# Refining an antibody against an Arthrobacter DUF6993 protein

## The starting design

The starting design was an antibody Fv set against a largely helical face of a DUF6993 domain-containing protein from Arthrobacter. All structures and effects described here come from computer prediction, and real binding could differ.

Target sequence, possibly one domain of the protein: MAARVKTSLTALGNTTKSPNRGQMMQAMLSAGAVKNTVEVSIDKTPTGLAVDAIQSAARVAKECVIGQVRDGKAAVTVLPVLATDLCFVGDQH

Starting antibody: VH: QVQLVESGGGVVQPGRSLRLSCAASGFDFSNATMHWIRQSPGKGLEWVAIIFAFASITYYADSVKGRFTISRDNSKNTLYLQMNSLRAEDTAVYYCAKYEFSDDDDIEALTVWGQGTTVTVSS VL: DIQMTQSPSTLSTSVGDRVTITCRASQSIDNYLAWYQQKPGKAPKLLIYKASNLQSGVPSRFSGSGSGTEFTLTISSLQPDDFATYYCQQDFYPLTFGQGTKLEIK

The predicted pose of the binder on its target:
């Protein structure tokens, strides 16, 4: 999973420097993630605190394959699921 | 206005090949996920293949895997389906369709379909 | 693969009737279900996505409900334009469709 996510996000980053939520969802599905295991983070706060990039995650068993594209560069990490059995806290889409 | 127009259908013998085209207009084709879907009296609507917008990643229905190839040419706004080793059960109307990943409306669906092109495989 | 079963296969009905069409999935698909309308000689047209969301331009007499394995399309007061065949579709890969429900004039 992680290697396929890195490949998909790298390809996305080559065409788009700051992907939107729909583009991140498309990339995760293209990597073979099952639709209901995908989470996409909200990148804006009410206080105007900027986040650098939208993050997406695919849940595989008790792990999260988390990816982002920042300035066209893909990064992927693997972390355990939260106590909620989810990858992100708060608002998700 | 968003439009998809299929072409390349016809009558062919089993074992032959056919290439379908789908001309797209009115949207950013290079960023769109595209599908082929077919419809026959015996099997109804069947998903055939998907091609994602980037990395040329594709998936196929088991019934066509190894025989059909979905591809795209973004410079021509055109989707293709190469159909090899055609069988009688491949007889159908073939639709291309755009899958929507809307950022604002949270739409995830086949929102635009072409008119279809008919493929008949008979001896 | 996830099998989708629609009922009824054919429904004879009259203008003004309330129509209910059901769709059952062989396993849970959460709310990832779409409904389509198809008229003879034309491609399917999206009506409902994610089980209950009305596509833009679709009349408000159409509604969808359900989650998990059981889903319903409802037409609250049938109009002449609504005589067609209706399909459900689950949105996990491989995508699969119901066999269709043909809505006919009584």
């Amino acid at each position: 999973m992680a290697a396929r996510v890195k490949t998909s996000l790298t390809a996305l980053g080559n065409t788009t420097k700051s992907p939107n939520r729909g583009q991140m969802m498309q990339a995760m599905l293209s990597a073979g993630a099952v639709k209901n295991t995908v989470e996409v983070s909200i990148d804006k706060t009410p206080t105007g605190l900027a986040v650098d990039a939208i993050q997406s995650a695919a849940r595989v068993a008790k792990e999260c394959v988390i990816g982002q594209v920042r300035d066209g560069k893909a990064a992927v990490t693997v972390l355990p699921v939260l106590a909620t059995d989810l990858c992100f806290v708060g608002d998700q889409h | 206005q968003v439009q998809l127009v299929e072409s390349g259908g016809g009558v062919v013998q089993p074992g032959r090949s056919l290439r379908l085209s789908c001309a797209a207009s009115g949207f950013d084709f290079s960023n769109a996920t595209m599908h082929w879907i077919r419809q026959s009296p015996g099997k109804g609507l069947e998903w055939v293949a998907i091609i994602f917008a980037f990395a040329s990643i594709t998936y196929y229905a088991d019934s066509v895997k190894g025989r059909f190839t979905i591809s795209r040419d973004n410079s021509k706004n055109t989707l293709y389906l190469q159909m090899n080793s055609l069988r009688a059960e491949d007889t159908a109307v073939y639709y291309c369709a755009k899958y929507e990943f809307s950022d604002d409306d949270d739409i995830e669906a086949l929102t635009v379909w072409g008119q279809g092109t008919t493929v008949t495989v008979s001896s | 693969d996830i099998q989708m079963t629609q009922s009824p296969s054919t429904l004879s009905t009259s203008v003004g009737d309330r129509v209910t069409i059901t769709c059952r999935a062989s396993q849970s698909i959460d709310n990832y279900l779409a409904w389509y309308q198809q008229k003879p000689g034309k491609a399917p047209k999206l009506l409902i996505y994610k089980a209950s969301n009305l596509q833009s331009g679709v009349p408000s007499r159409f509604s969808g409900s359900g989650s998990g394995t059981e889903f319903t399309l409802t037409i609250s007061s049938l109009q002449p334009d609504d005589f067609a065949t209706y399909y459900c579709q689950q949105d996990f890969y491989p995508l699969t469709f119901g066999q269709g429900t043909k809505l006919e004039i009584k």

Numbering runs sequentially along each chain, rather than by an antibody scheme. Antibody residues are labelled heavy or light, and unlabelled residues are the target's.

Heavy CDR-H2 lay across A11, L12 and the stretch from Q26 to G32, while CDR-H3 covered N20 to L29 and reached K35. The light chain sat on V34, K35 and N36.

## Step 1: heavy F52->Q

Heavy F52, in CDR-H2, rested against Q26, L29 and S30. With glutamine there, the design ranked far worse, and the start remained the running best.

The variant could not be placed reliably on the target. A flexible, polar amide was probably a poor substitute for a flat ring against this helix.

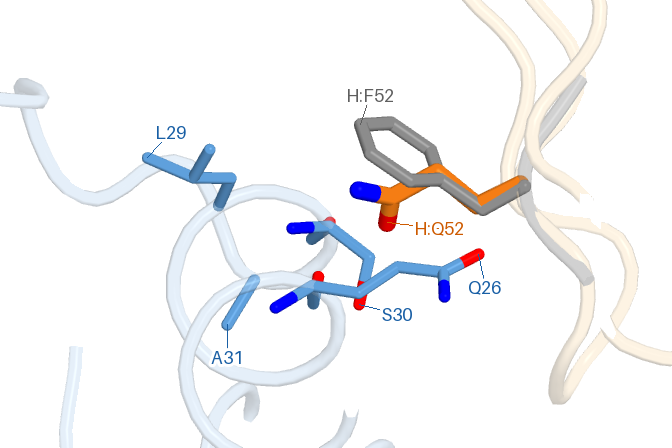
Heavy F52->Q laid onto the earlier pose near Q26, L29 and S30, with the old side chain gray, the new one orange and target residues blue. Each close-up shows one of several predicted models, with close polar atoms joined by dashes; only those that persist from model to model count as bonds in the text.

## Step 2: heavy F54->Y

Further along the loop, heavy F54 touched A11, L12, Q26 and A27. Predicted binding was stronger with tyrosine, and this variant became the running best.

The ring still met A11, L12 and Q26, but exchanged A27 for Q23, with which it also formed a hydrogen bond. Tyrosine plausibly suited a greasy patch with a polar rim.

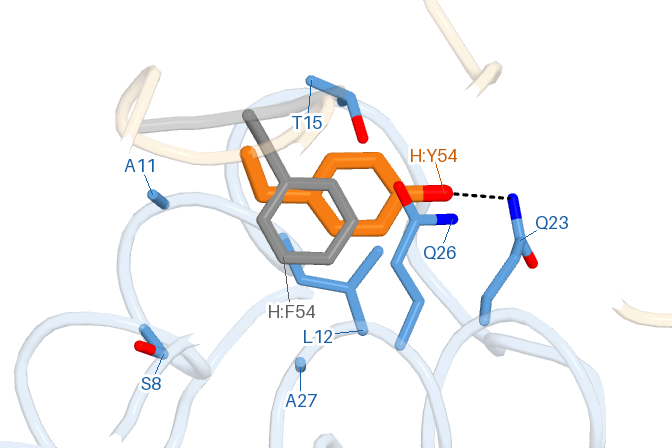
Heavy F54->Y beside A11, L12, Q23, Q26 and A27.

## Step 3: heavy Y54->D

Aspartate next replaced heavy Y54, which had covered A11, L12, Q23 and Q26. The result ranked far worse, so tyrosine stayed.

No dependable binding arrangement emerged. Aspartate is short and costly to strip of water, which likely made it a bad match for the nonpolar A11 and L12.

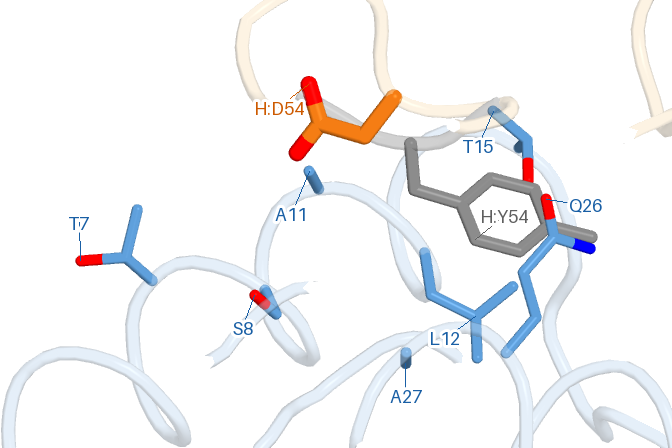
Heavy Y54->D laid onto the earlier pose near A11, L12 and Q26.

## Step 4: light F92->N and light P94->Y

In CDR-L3, light F92 lay against V34, K35 and N36, while light P94 had no lasting contact. The double variant was predicted to bind far more tightly, and both changes were carried forward.

Light N92 made a backbone-to-backbone hydrogen bond with K35, and both touched N36 and bonded to its backbone. Light Y93 settled onto V34 and heavy E108 onto K35, while light D30 traded its hydrogen bond to N36 for simple packing. A smaller, polar residue may have let the loop approach the target's backbone. Light Y94 found no steady partner but could have reshaped the loop, so the credit cannot be divided.

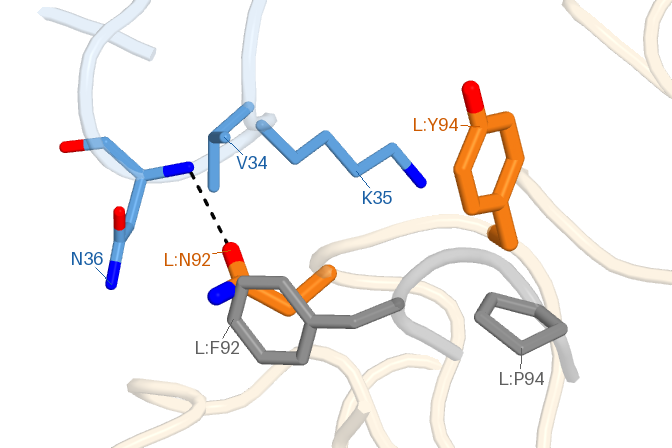
Light F92->N and light P94->Y, with V34, K35 and N36.

## Step 5: light Y32->I and light N92->T

Light Y32, in CDR-L1, leaned on K35 and N36, and light N92 bonded to the backbone of both. Changing them to isoleucine and threonine made predicted binding far weaker, and neither was kept.

Light I32 touched the same residues, and light T92 retained the bond with K35. However, the bond to the N36 backbone disappeared, as did light D30's contact with N36. That lost bond or the missing ring could each have contributed.

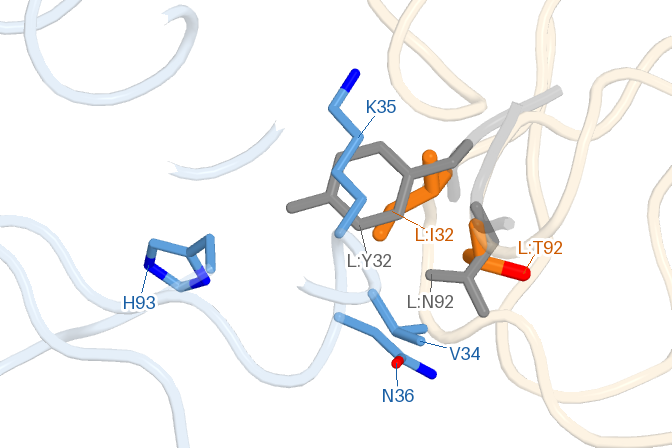
Light Y32->I and light N92->T around K35 and N36.

## Step 6: heavy F52->H

Histidine was tried in place of heavy F52, the ring on Q26, L29 and S30. It ranked worse, and phenylalanine remained.

Heavy H52 reached L29 and S30 but not Q26. Heavy A53 also lost its backbone hydrogen bond to Q26, and heavy E108 its packing on K35. Together with the glutamine result, this suggested a preference for a larger, nonpolar ring.

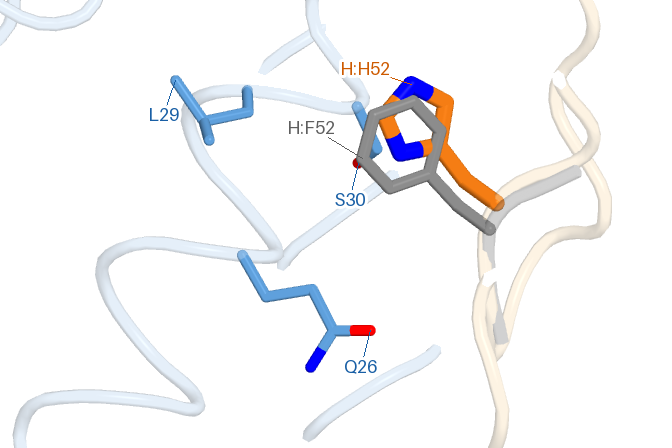
Heavy F52->H against Q26, L29 and S30.

## Step 7: heavy I57->L and light D30->V

Heavy I57 touched S30, and light D30 touched N36. With leucine and valine in their respective places, the design was predicted to bind more weakly and was set aside.

Heavy L57 kept its contact and heavy Y54 picked up A27, but light V30 only grazed N36. Losing a polar neighbour for N36 may have mattered, though the leucine was not tested alone.

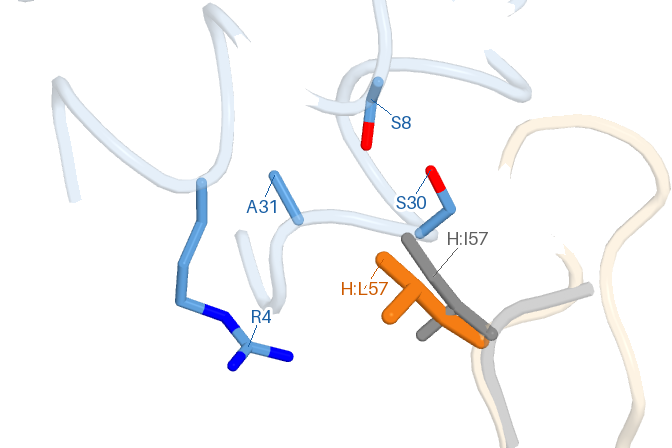
Heavy I57->L near S8, S30 and A31.

## Step 8: heavy A53->P and light Y32->F

The backbone of heavy A53 had hydrogen-bonded to Q26, and light Y32 lay on K35 and N36. The proline and phenylalanine pair ranked better, giving a new running best.

Heavy P53 packed against Q26 in place of the hydrogen bond, and light F32 kept the tyrosine's partners. Proline may have stiffened CDR-H2 in a useful shape, and the tyrosine hydroxyl seemed dispensable. Either change could have supplied the gain.

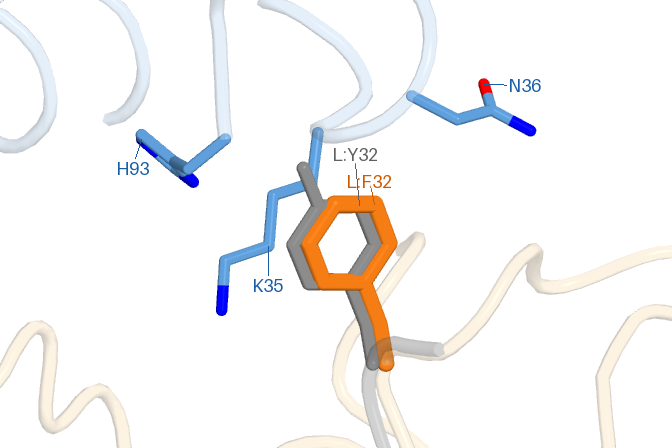
Light Y32->F beside K35, N36 and H93.

## Step 9: light Y93->S

Light Y93, in contact with V34, was shortened to serine. Predicted binding was essentially unchanged, and the running best kept its tyrosine.

Serine still touched V34, suggesting that this contact did not need a large ring.

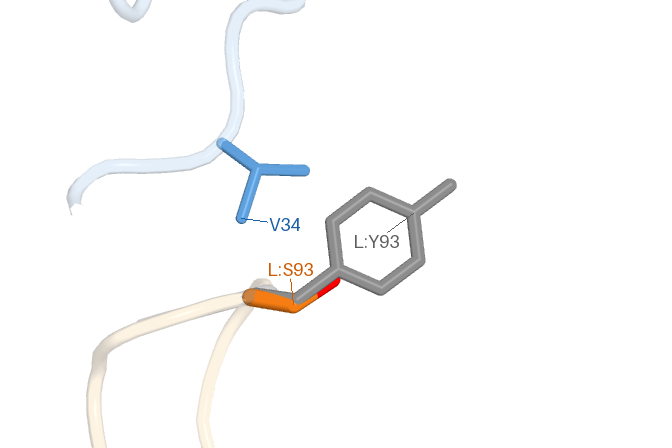
Light Y93->S next to V34.

## Step 10: heavy Y59->W and heavy D103->Q

Heavy Y59 rested on S30 and hydrogen-bonded to the backbone of S30 and G32. Heavy D103 touched N20 and bonded to the R21 backbone, but sat near the like-charged D43. Substituting tryptophan and glutamine gave weaker predicted binding, and both were dropped.

Heavy W59 met R4 and G32 and kept the bond to S30, but not that to G32. Heavy Q103 removed the charge conflict yet lost the R21 bond. The missing hydrogen bonds perhaps outweighed the new packing, which included heavy I57 on S8.

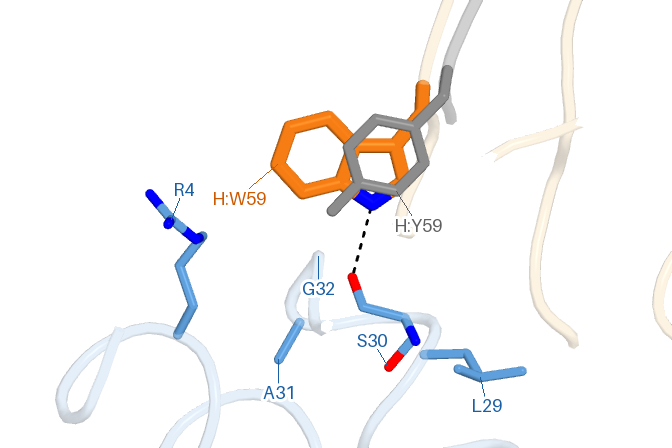
Heavy Y59->W among R4, S30 and G32.

## Step 11: heavy F101->S and light D30->G

Heavy F101, in CDR-H3, spanned G22, M25, Q26 and L29, while light D30 met N36. Cutting them back to serine and glycine left a design that ranked far worse than the running best.

Heavy S101 reached only Q26, and light G30 hardly met N36. Heavy F52 and heavy P53 came off Q26, and heavy Y54 off T15. Uncovering the hydrophobic M25 and L29 was a likely cost, although the glycine may have added to it.

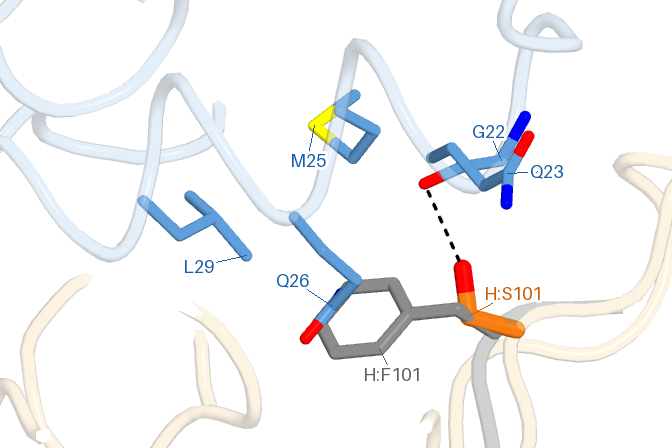
Heavy F101->S facing G22, M25, Q26 and L29.

## Step 12: heavy Y99->F and heavy F101->Y

Heavy Y99 hydrogen-bonded to K35, and heavy F101 covered G22, M25, Q26 and L29. Swapping the ring types weakened predicted binding, so the running best stood.

Without a hydroxyl, heavy F99 scarcely reached K35. Heavy Y101 kept the same neighbours, while heavy Y54 shifted from T15 to Q26 and A27. The lost lysine bond offered the simplest explanation, but a hydroxyl near M25 and L29 might also have been unwelcome.

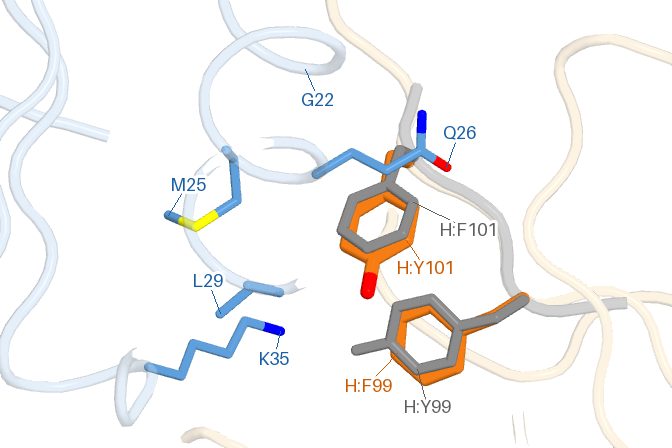
Heavy Y99->F and heavy F101->Y, with M25, Q26, L29 and K35.

## Step 13: heavy Y59->L and light Y93->F

Leucine replaced heavy Y59, the partner of S30 and G32, and phenylalanine replaced light Y93 on V34. This variant was predicted to bind far more weakly and was not retained.

Heavy L59 had no stable contact, whereas light F93 stayed on V34. New contacts from heavy D103 to R21 and G22 did not compensate. Since light position 93 had tolerated serine, the loss of heavy Y59's hydrogen bonds was the likelier cause.

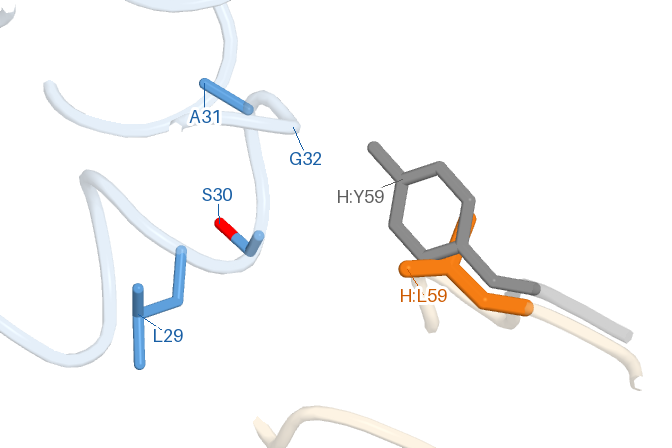
Heavy Y59->L near S30 and G32.

## Step 14: heavy F52->Q and light F32->T

Heavy F52 lay on Q26, L29 and S30, and light F32 on K35 and N36. With glutamine and threonine instead, the design ranked far worse, and both rings stayed.

The prediction yielded no trustworthy placement. The glutamine alone had done this in step 1, so little could be learned about the threonine.

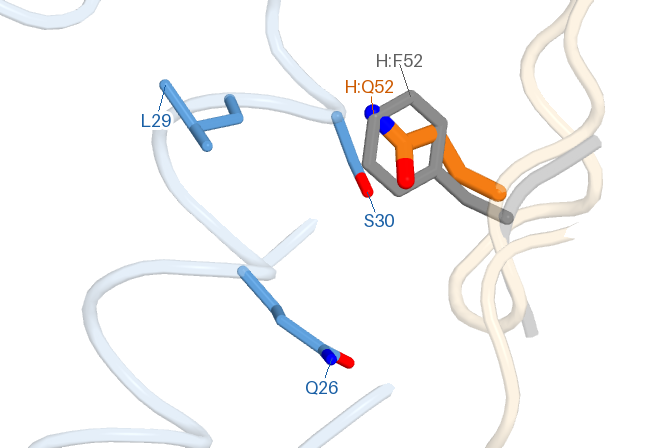
Heavy F52->Q with Q26, L29 and S30.

## Step 15: heavy Y59->A and light D91->F

Heavy Y59 bonded to the backbone of S30 and G32, and light D91 formed a salt bridge with K35. Predicted binding was far weaker with alanine and phenylalanine, leaving the running best in place.

Heavy A59 lost steady contact, and light F91 touched K35 without offering a countercharge. Heavy Y99's bond to K35 vanished too, along with heavy F52's contact with Q26 and heavy Y54's with T15. Disrupting either polar site could have explained the decline.

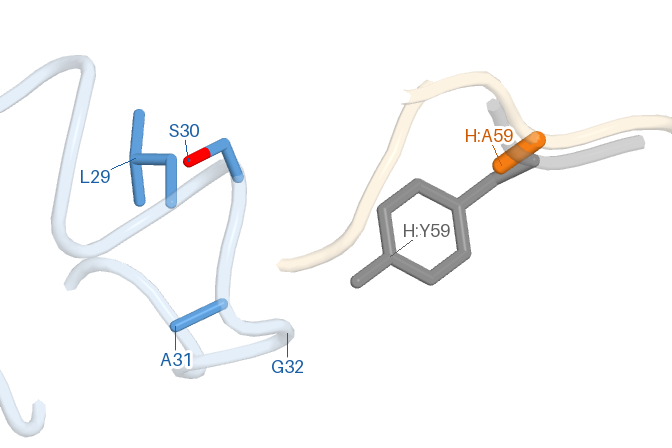
Heavy Y59->A beside S30 and G32.

## The final design

The overall best came from step 8 and carried heavy A53->P and F54->Y with light Y32->F, F92->N and P94->Y. It ranked far better than the start, with a confidently modelled interface.

Final antibody: VH: QVQLVESGGGVVQPGRSLRLSCAASGFDFSNATMHWIRQSPGKGLEWVAIIFPYASITYYADSVKGRFTISRDNSKNTLYLQMNSLRAEDTAVYYCAKYEFSDDDDIEALTVWGQGTTVTVSS VL: DIQMTQSPSTLSTSVGDRVTITCRASQSIDNFLAWYQQKPGKAPKLLIYKASNLQSGVPSRFSGSGSGTEFTLTISSLQPDDFATYYCQQDNYYLTFGQGTKLEIK

Here heavy Y54 lay on A11, L12 and T15, without its earlier bond to Q23, so that bond was an uncertain explanation for its benefit. Light K50 hydrogen-bonded to H93.

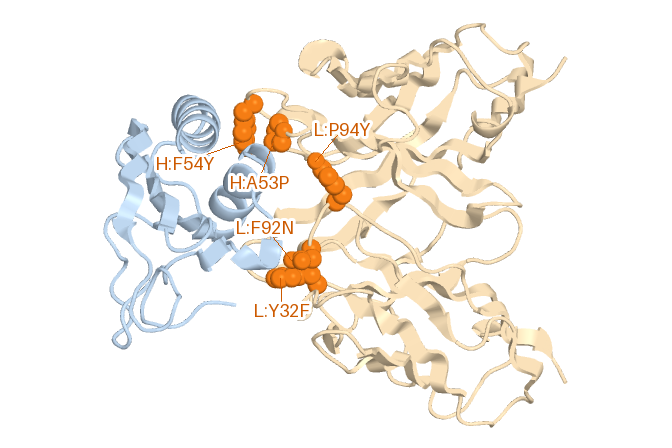
The final complex, with the target pale blue, the antibody pale orange and side chains that differ from the start as orange spheres.

## What this target wants

On the helical face, the predictions favored aromatic cover: phenylalanine at heavy 52 over Q26, L29 and S30, tyrosine at heavy 54 over A11 and L12, and phenylalanine at heavy 101 over M25 and L29. Heavy 59 appeared to need tyrosine to bond to the backbone of both S30 and G32, although its replacements all came paired with other changes.

Around K35, the favored designs offered negative charge from light D91 and heavy E108, a hydroxyl from heavy Y99 and a ring at light 32. They also had asparagine at light 92, bonding to the target's backbone, and proline at heavy 53, each gained as part of a pair. Light 93 was tolerant.

The predictions argued against replacing the rings on the helical face with smaller polar or charged residues, removing K35's polar partners, or giving up hydrogen bonds to the target's backbone merely for added bulk.